# Side-chain preferences at a nanobody interface with UDP-glucose pyrophosphatase

A leucine in a loop near the N terminus of uridine diphosphate glucose pyrophosphatase from Helicobacter lies within reach of several residues of the nanobody examined here. Variants of this binder are compared in turn with the running best, initially the starting design. Every structure is computed rather than measured, and every effect on binding reflects how a structure prediction model rates the interface.

Target sequence: MPKIAYNNIQVIDCPNSLYFKPKRILYEEEGVAKSWDMVRVHDSVAILLYHVEKQSFVLVKQFRPPVFVSACLYGGQTHDGYTYELCAGIVDKTHKSVEEIACEEVLEECGYEVTPSMLEKIGVFYSTTGISGSKQTMFFVSITQEHYRHKGGGVGIENIELIYLPLAEAEGFIQDEQKCKSIGLGYALTWFQNHGKDRHA

Starting nanobody: QLQLVESGGGLVQAGGSLRLSCTASGSTIGMGWFRQGPGKEREFVASIGTSDGSTYYADSVKGRFTISRDNAKNTLYLQMNSLKSEDTAVYYCAALTPSTYLGSRLHWGKGTRVTVSS

In silico complex, binder last:
Amino acid sequence: MPKIAYNNIQVIDCPNSLYFKPKRILYEEEGVAKSWDMVRVHDSVAILLYHVEKQSFVLVKQFRPPVFVSACLYGGQTHDGYTYELCAGIVDKTHKSVEEIACEEVLEECGYEVTPSMLEKIGVFYSTTGISGSKQTMFFVSITQEHYRHKGGGVGIENIELIYLPLAEAEGFIQDEQKCKSIGLGYALTWFQNHGKDRHA
Amino acid sequence: QLQLVESGGGLVQAGGSLRLSCTASGSTIGMGWFRQGPGKEREFVASIGTSDGSTYYADSVKGRFTISRDNAKNTLYLQMNSLKSEDTAVYYCAALTPSTYLGSRLHWGKGTRVTVSS
């Protein structure tokens, strides 16, 4: 039986979300009054993990209801709603650096204990610039089995599957349009092939 | 598991006041109050944003109800003034927690009954 009861998925109006609050920005540009609607969301971190001994990236795979709804219910496509993404989390703690938050997410989602000094910053990018303007700080980390602590899968009721993507398969994976990938994953894999492959592979 | 515990409900005469409380056992990314009157659907009352403290109210309660939060106590409040008979309902605390990156899980308390007598 599939994990998702696809026939029971419903889309309803959500006029008073507890989390997503629409805002209207009023501003002036060259003497012209303008407005822009936005949705405030948290900044985030994302981490590309490379397991040196397995010669594989550690990715997360999960059901994303918005992907299913947009592609299948609205777009008429056949898609199971699962995406491939980097390990990622929101920046929701004011007393921790983005590096500390990244390390916590790697442990929680992927089961590997890393330290901030192990992280290499890939860059800082802005997500959905027409809607939220949120910032994502992207990191890279090499790991070995010595850093392993548990099987991952997230905390609480999170249902995240870990995918070990062999380095040798990465180029084909990037090009495979049947694999629904986040933009950050696509960029991070390409970054590794151009900048990280000779130093870490 | 997030736990939400409401208190403060009771019987009050029209025009009176009550203060509801909801204590959360852990961190949330959004909290609010809903209510369900006799024979009615559950409806939104008020919410407060975790990051910016923004408050939102249903039209039926604006000016009479005030939502607030004490972050140190992890407690959500609803001050209800100028109560009317139509405010009679079971009031539910609701909270969102992160489920996955950008996903969330909705949690409900067991509710606290408010009865406004004429």

Numbering is sequential along each chain and follows no antibody scheme. The target's leucine is L18, against which binder F34 and L96 rest in the starting model. Binder S47, D52, S54 and Y56, in and around CDR2, meet target K21 or K23. From CDR3, T100 and Y101 reach the target strands carrying S44, Q62 and I90.

## 1. G32→W

With G32→W, just after CDR1, predicted affinity falls sharply. The glycine only grazes target L18, and the tryptophan variant cannot be placed with confidence. There is probably no room for an indole ring beside this target loop. The starting design remains the running best.

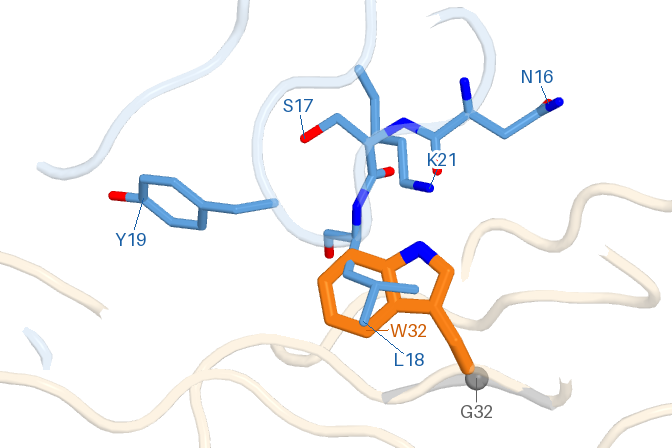
G32→W, laid onto the earlier pose, with the old residue in gray, the new in orange and target N16, S17, L18, Y19 and K21 in blue. These views use one predicted model apiece and draw its polar contacts as dashes; some don't hold up in repeat predictions, and the text doesn't count them.

## 2. G30→R

The CDR1 substitution G30→R underperforms badly in silico and is dropped. This glycine also sits at the edge of contact with target L18, and arginine leaves the binder without a reliable pose. A long, charged side chain may be hard to accommodate next to a hydrophobic residue.

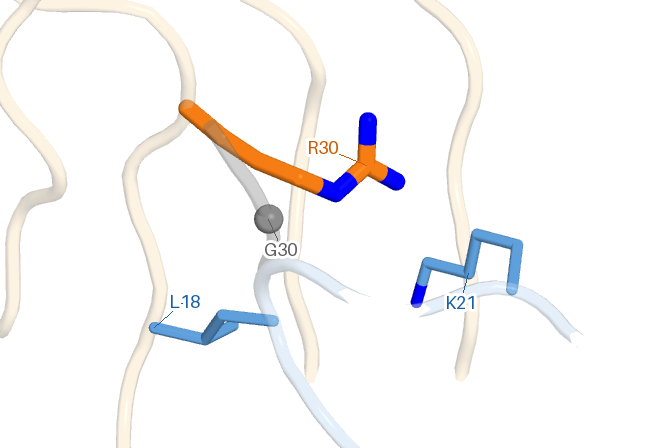
G30→R, shown with target L18 and K21.

## 3. I29→Y

The modelled interface deteriorates greatly with I29→Y, also in CDR1, so isoleucine stays. It lies against the rings of target Y19 and H42, whereas the tyrosine variant yields no dependable complex. The packing may need a compact aliphatic group rather than a longer ring with a polar tip.

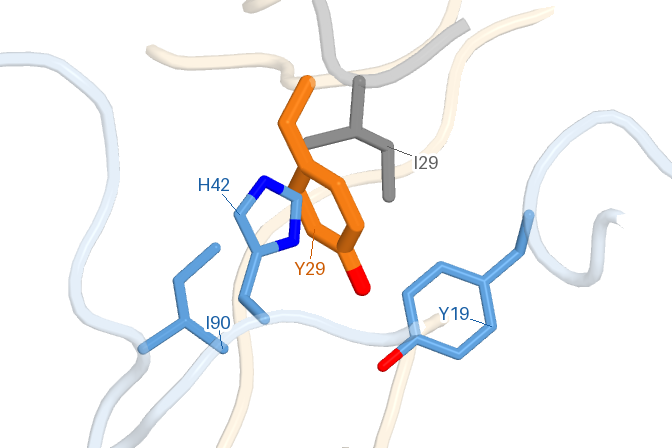
I29→Y, shown with target Y19, H42 and I90.

## 4. L106→V

L106→V, late in CDR3, is expected to give a much weaker binder and is set aside. The leucine only brushes target L18, yet with valine the pose becomes uncertain. So faint a contact does not explain the loss, although leucine might help to support the shape of CDR3.

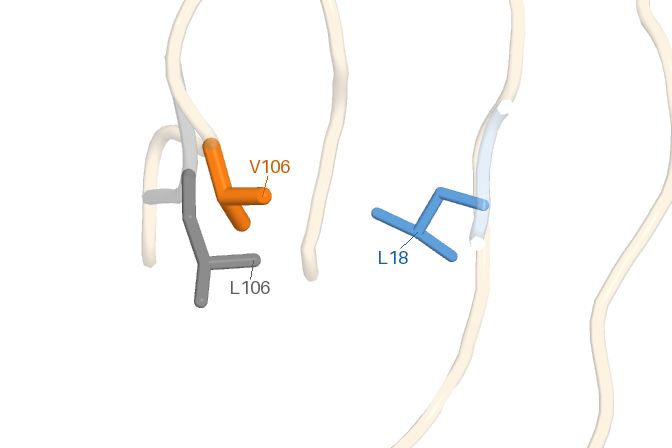
L106→V, shown with target L18.

## 5. S99→K

The predicted effect of S99→K in CDR3 is strongly negative, and serine is retained. It makes marginal contact with target E158, so a lysine could in principle find a salt bridge, but no convincing pose emerges. The added length, or repulsion from target R64, may outweigh any attraction.

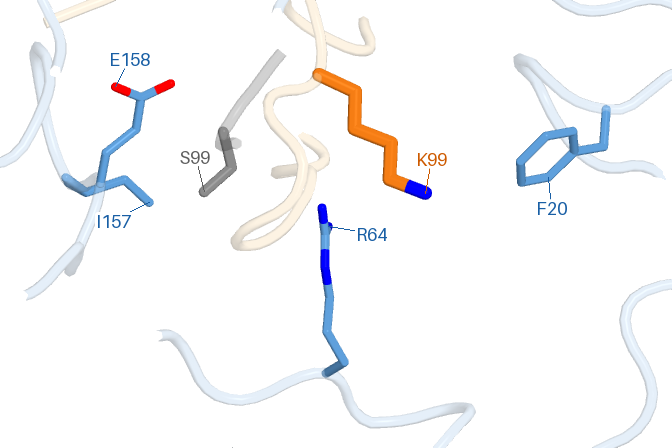
S99→K, laid onto the earlier pose, with target F20, R64, I157 and E158.

## 6. L102→E

Predicted affinity falls with L102→E in CDR3, leaving the running best unchanged. The leucine lightly touches target F20, R64 and I90, while the glutamate variant has no trustworthy placement. A carboxylate may be costly to desolvate in these partly hydrophobic surroundings.

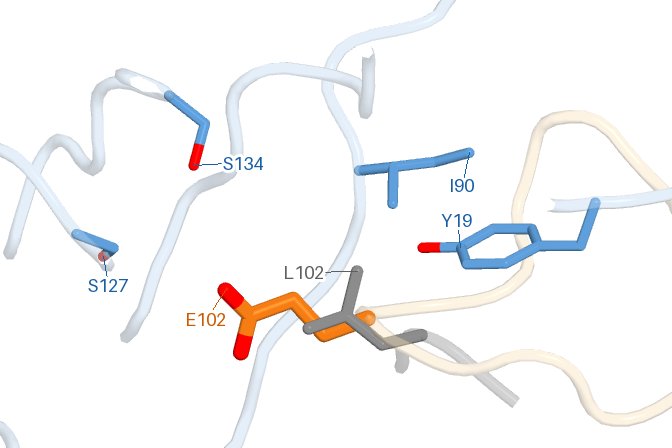
L102→E, shown with target Y19, I90, S127 and S134.

## 7. R105→Y

The modelled interface improves greatly with R105→Y in CDR3, and this variant becomes the running best. Arginine rests against target I157, whereas tyrosine covers both I157 and E158. Elsewhere, binder S99 gains hydrogen bonds to target Q62 and R64, binder T100 shifts its packing from target Q62 and I160 to E109, and binder Y101 loses its hydrogen bond to target S44. The flat ring plausibly fits this target loop better and lets CDR3 settle differently.

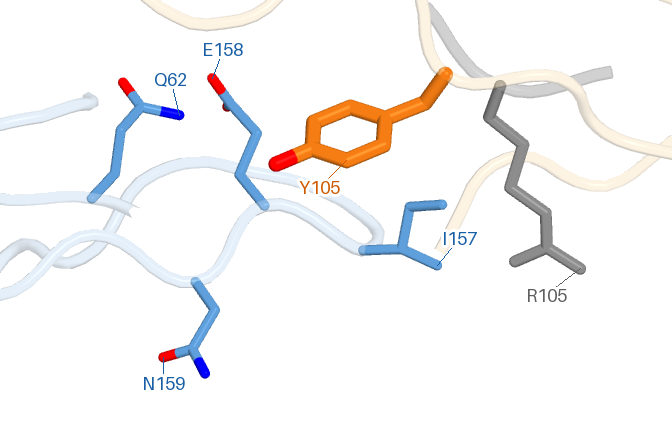
R105→Y, shown with target Q62, I157, E158 and N159.

## 8. S47→Y

S47→Y, at the base of CDR2, underperforms the running best by a wide margin in silico and is discarded. Serine forms a hydrogen bond with target K21, and the variant cannot be positioned reliably. Tyrosine also carries a hydroxyl, but its ring probably holds it too far out and crowds the target loop.

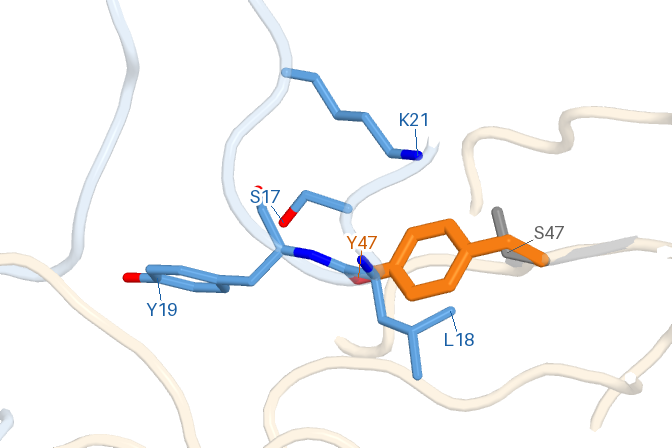
S47→Y, laid onto the earlier pose, with target S17, L18, Y19 and K21.

## 9. G30→E

With G30→E, predicted affinity falls steeply, so glycine is kept. Its glancing contact with target L18 again gives way to an uncertain pose. Since both charges fare poorly here, the likelier requirement is small size or a backbone conformation that favors glycine.

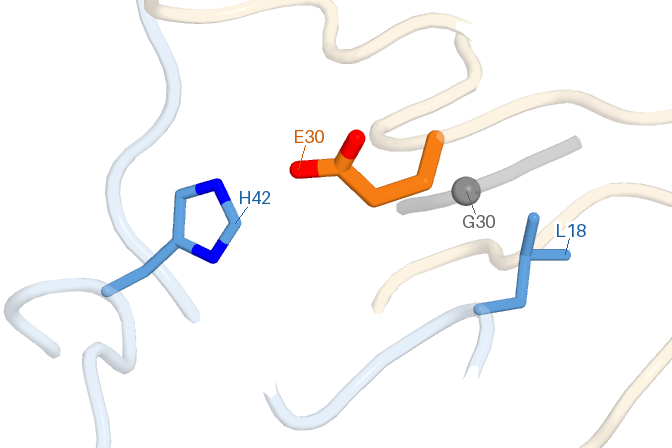
G30→E, shown with target L18 and H42.

## 10. Y56→E and T100→N

Together, Y56→E beside CDR2 and T100→N in CDR3 have a positive predicted effect, and both are carried forward. Where Y56 leans on target K21, E56 forms a salt bridge with it and a hydrogen bond with target N16.

N100 preserves threonine's packing against target A88 and E109 and its backbone hydrogen bond to E158. It gives up the hydrogen bond to target Q62 but adds others to E85, R64 and the backbone of L86 and A88. Both the charge pairing and the amide's added bonding capacity look useful, but their contributions cannot be separated.

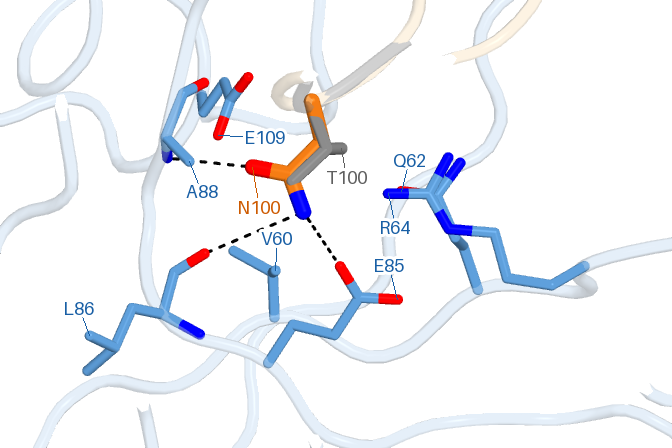
T100→N, shown with target V60, Q62, R64, E85, L86, A88 and E109.

## 11. Y101→T

The CDR3 variant Y101→T is expected to be a weaker binder and is not adopted. Tyrosine sits against target S44 and hydrogen-bonds to S134, whereas threonine only skims S44 and nearby residues. Binder N100 also loses its bond to target R64 and its packing against E109, although binder L102 gains contact with target Y19. Threonine seems too short to span the gap to the target strands.

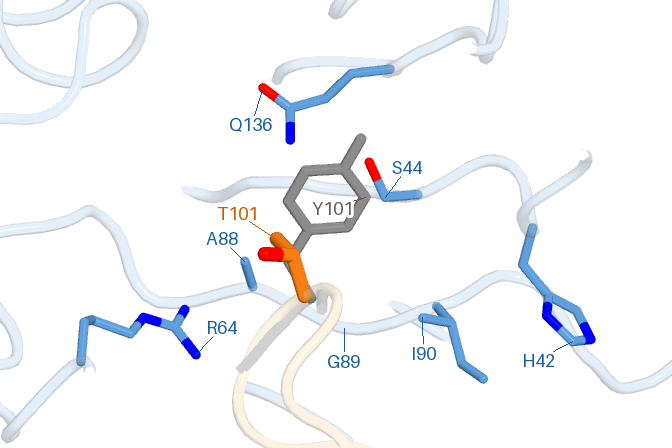
Y101→T, shown with target residues including S44, R64, A88, I90 and Q136.

## 12. N100→R

Predicted affinity rises with N100→R, which joins the running best. In place of asparagine's neutral contacts with target E85 and E109, arginine forms salt bridges with both. It also lies against target V60 and I160 and hydrogen-bonds to Q62, E158 and the backbone of L86 and I90.

Binder Y101 takes over the backbone bond to target R64 and loses its bond to S134, while binder S99 loses its bond and packing with target E158. Pairing with the two glutamates appears to outweigh these losses and the nearby positive charge of target R64.

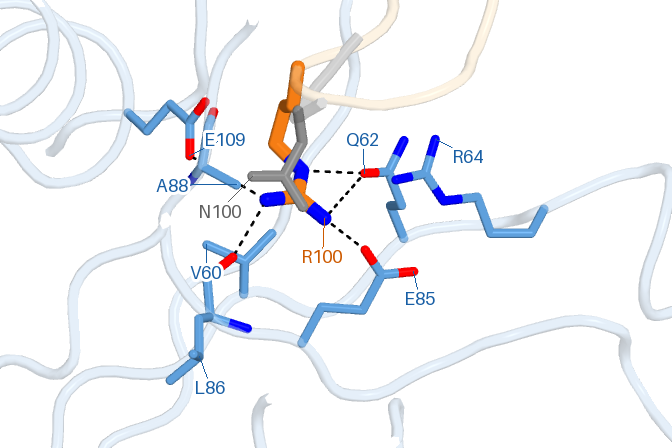
N100→R, shown with target V60, Q62, R64, E85, L86, A88 and E109.

## 13. P98→R and S99→K

The modelled interface deteriorates severely when P98→R and S99→K are combined in CDR3, and neither is kept. Proline's packing against target I90 is exchanged for salt bridges to target D92 and E105, close to the like charge of K93. Lysine loses serine's hydrogen bonds to target Q62 and R64.

Further away, binder I29 loses its packing on target Y19 and H42, and binder S51 its bond to H42, while binder S104 and L106 gain contact with target Y19 and L18, respectively. This suggests a shifted binder for which the new salt bridges cannot compensate. S99→K is unfavorable alone in trial 5, but the separate effect of P98→R is unknown.

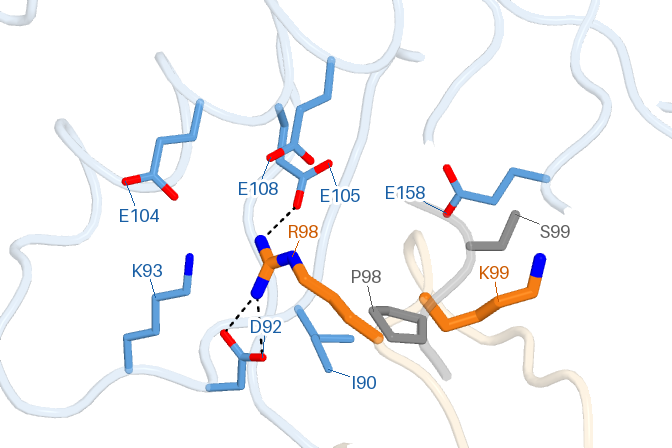
P98→R and S99→K, with the old binder laid onto the new pose and target residues including I90, D92, K93, E105 and E158.

## 14. R100→W and Y101→W

The pair R100→W and Y101→W underperforms heavily in silico, and the running best stands. W100 packs broadly, including against target V60, E85 and I160, and hydrogen-bonds to E109, but cannot form arginine's salt bridges. W101 stays against target S44 and trades tyrosine's hydrogen bond to S127 for one to S44. Binder S99 loses its backbone bond to target R64. Leaving the glutamates without a countercharge is a plausible cost, though either bulky ring could be responsible.

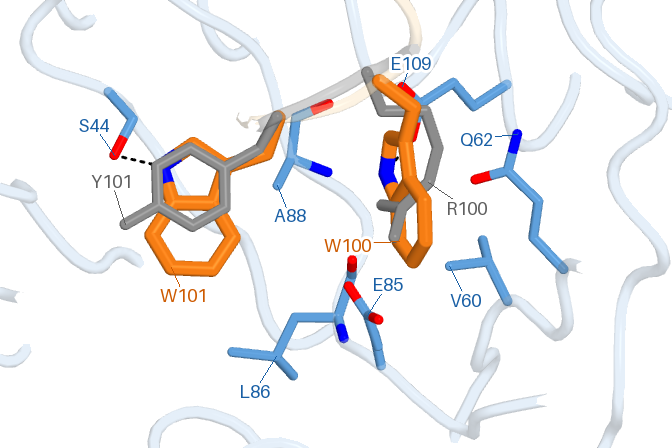
R100→W and Y101→W, shown with target S44, V60, Q62, E85, L86, A88 and E109.

## 15. Y101→K

Y101→K has a large negative predicted effect, so tyrosine remains. It rests on target S44 and hydrogen-bonds to S127 and, through its backbone, to R64, whereas lysine gives no credible pose. Together with the threonine result, this suggests that the rigid reach of tyrosine matters. Another positive charge near binder R100 and target R64 may add to the penalty.

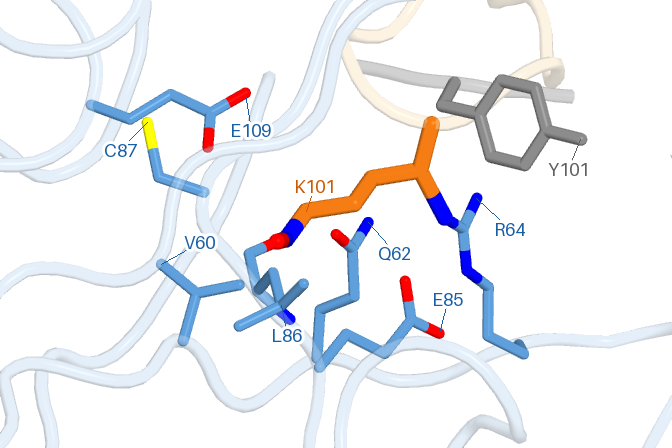
Y101→K, shown with target residues including Q62, R64, E85 and E109.

## 16. L102→F and Y105→I

Combining L102→F and Y105→I in CDR3 is expected to give a weaker binder, and neither is retained. Phenylalanine contacts target V41 as leucine does. Isoleucine keeps tyrosine's packing against target I157 but not E158, and binder S51 loses its hydrogen bond to target H42. Reduced coverage of E158 would agree with trial 7, but neither substitution is tested alone.

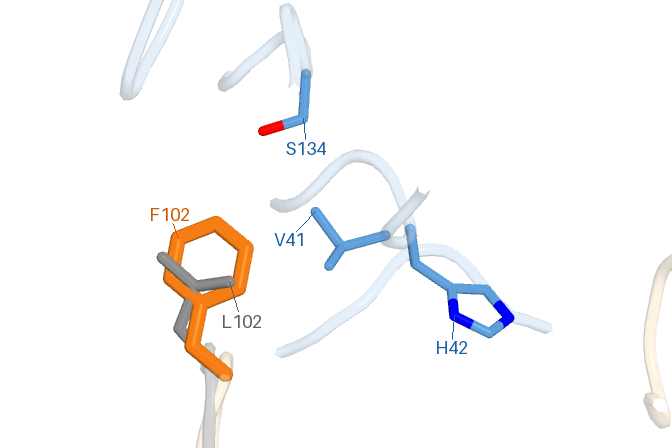
L102→F, shown with target V41, H42 and S134.

## The final design and what the predictions favor

The best design overall is that of trial 12, which is expected to be a much stronger binder than the start and has a confidently predicted interface. It differs from the start by Y56→E, T100→R and R105→Y.

Final nanobody: QLQLVESGGGLVQAGGSLRLSCTASGSTIGMGWFRQGPGKEREFVASIGTSDGSTEYADSVKGRFTISRDNAKNTLYLQMNSLKSEDTAVYYCAALTPSRYLGSYLHWGKGTRVTVSS

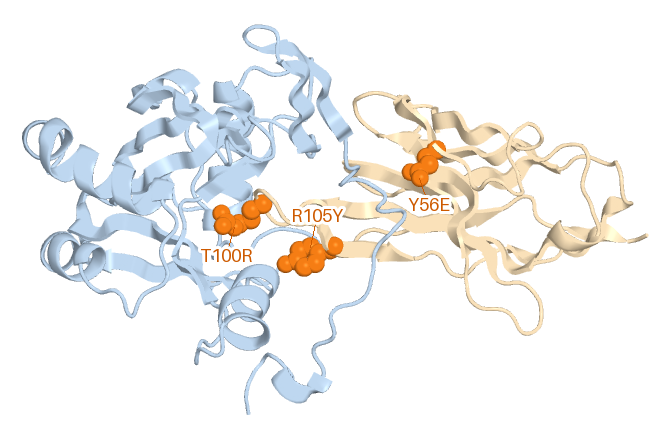
The whole final complex, with the target in pale blue, the binder in pale orange and the side chains that differ from the start as orange spheres.

The predictions favor an interface carried largely by CDR3. Binder position 100 is best served by a long, positive side chain that reaches target E85 and E109. Tyrosine is preferred at 101, against target S44 and S127, and at 105, across target I157 and E158. A small polar residue suits 99, beside target Q62 and R64, and leucine suits 102 and 106.

Outside CDR3, the models favor isoleucine at 29 against target Y19 and H42, and serine at 47 beside target K21. Glutamate at 56 complements the same lysine, although its benefit is seen only in combination. Binder F34 and L96, never varied here, supply hydrophobic packing on target L18.

The predictions argue against large side chains in place of binder G30, G32 or S47, against lysine at 99 or 101, and against glutamate at 102. They also disfavor shortening 101 or 106 and placing tryptophans at both 100 and 101. Added charge appears to help where it meets an opposite charge while leaving the surrounding contacts largely in place.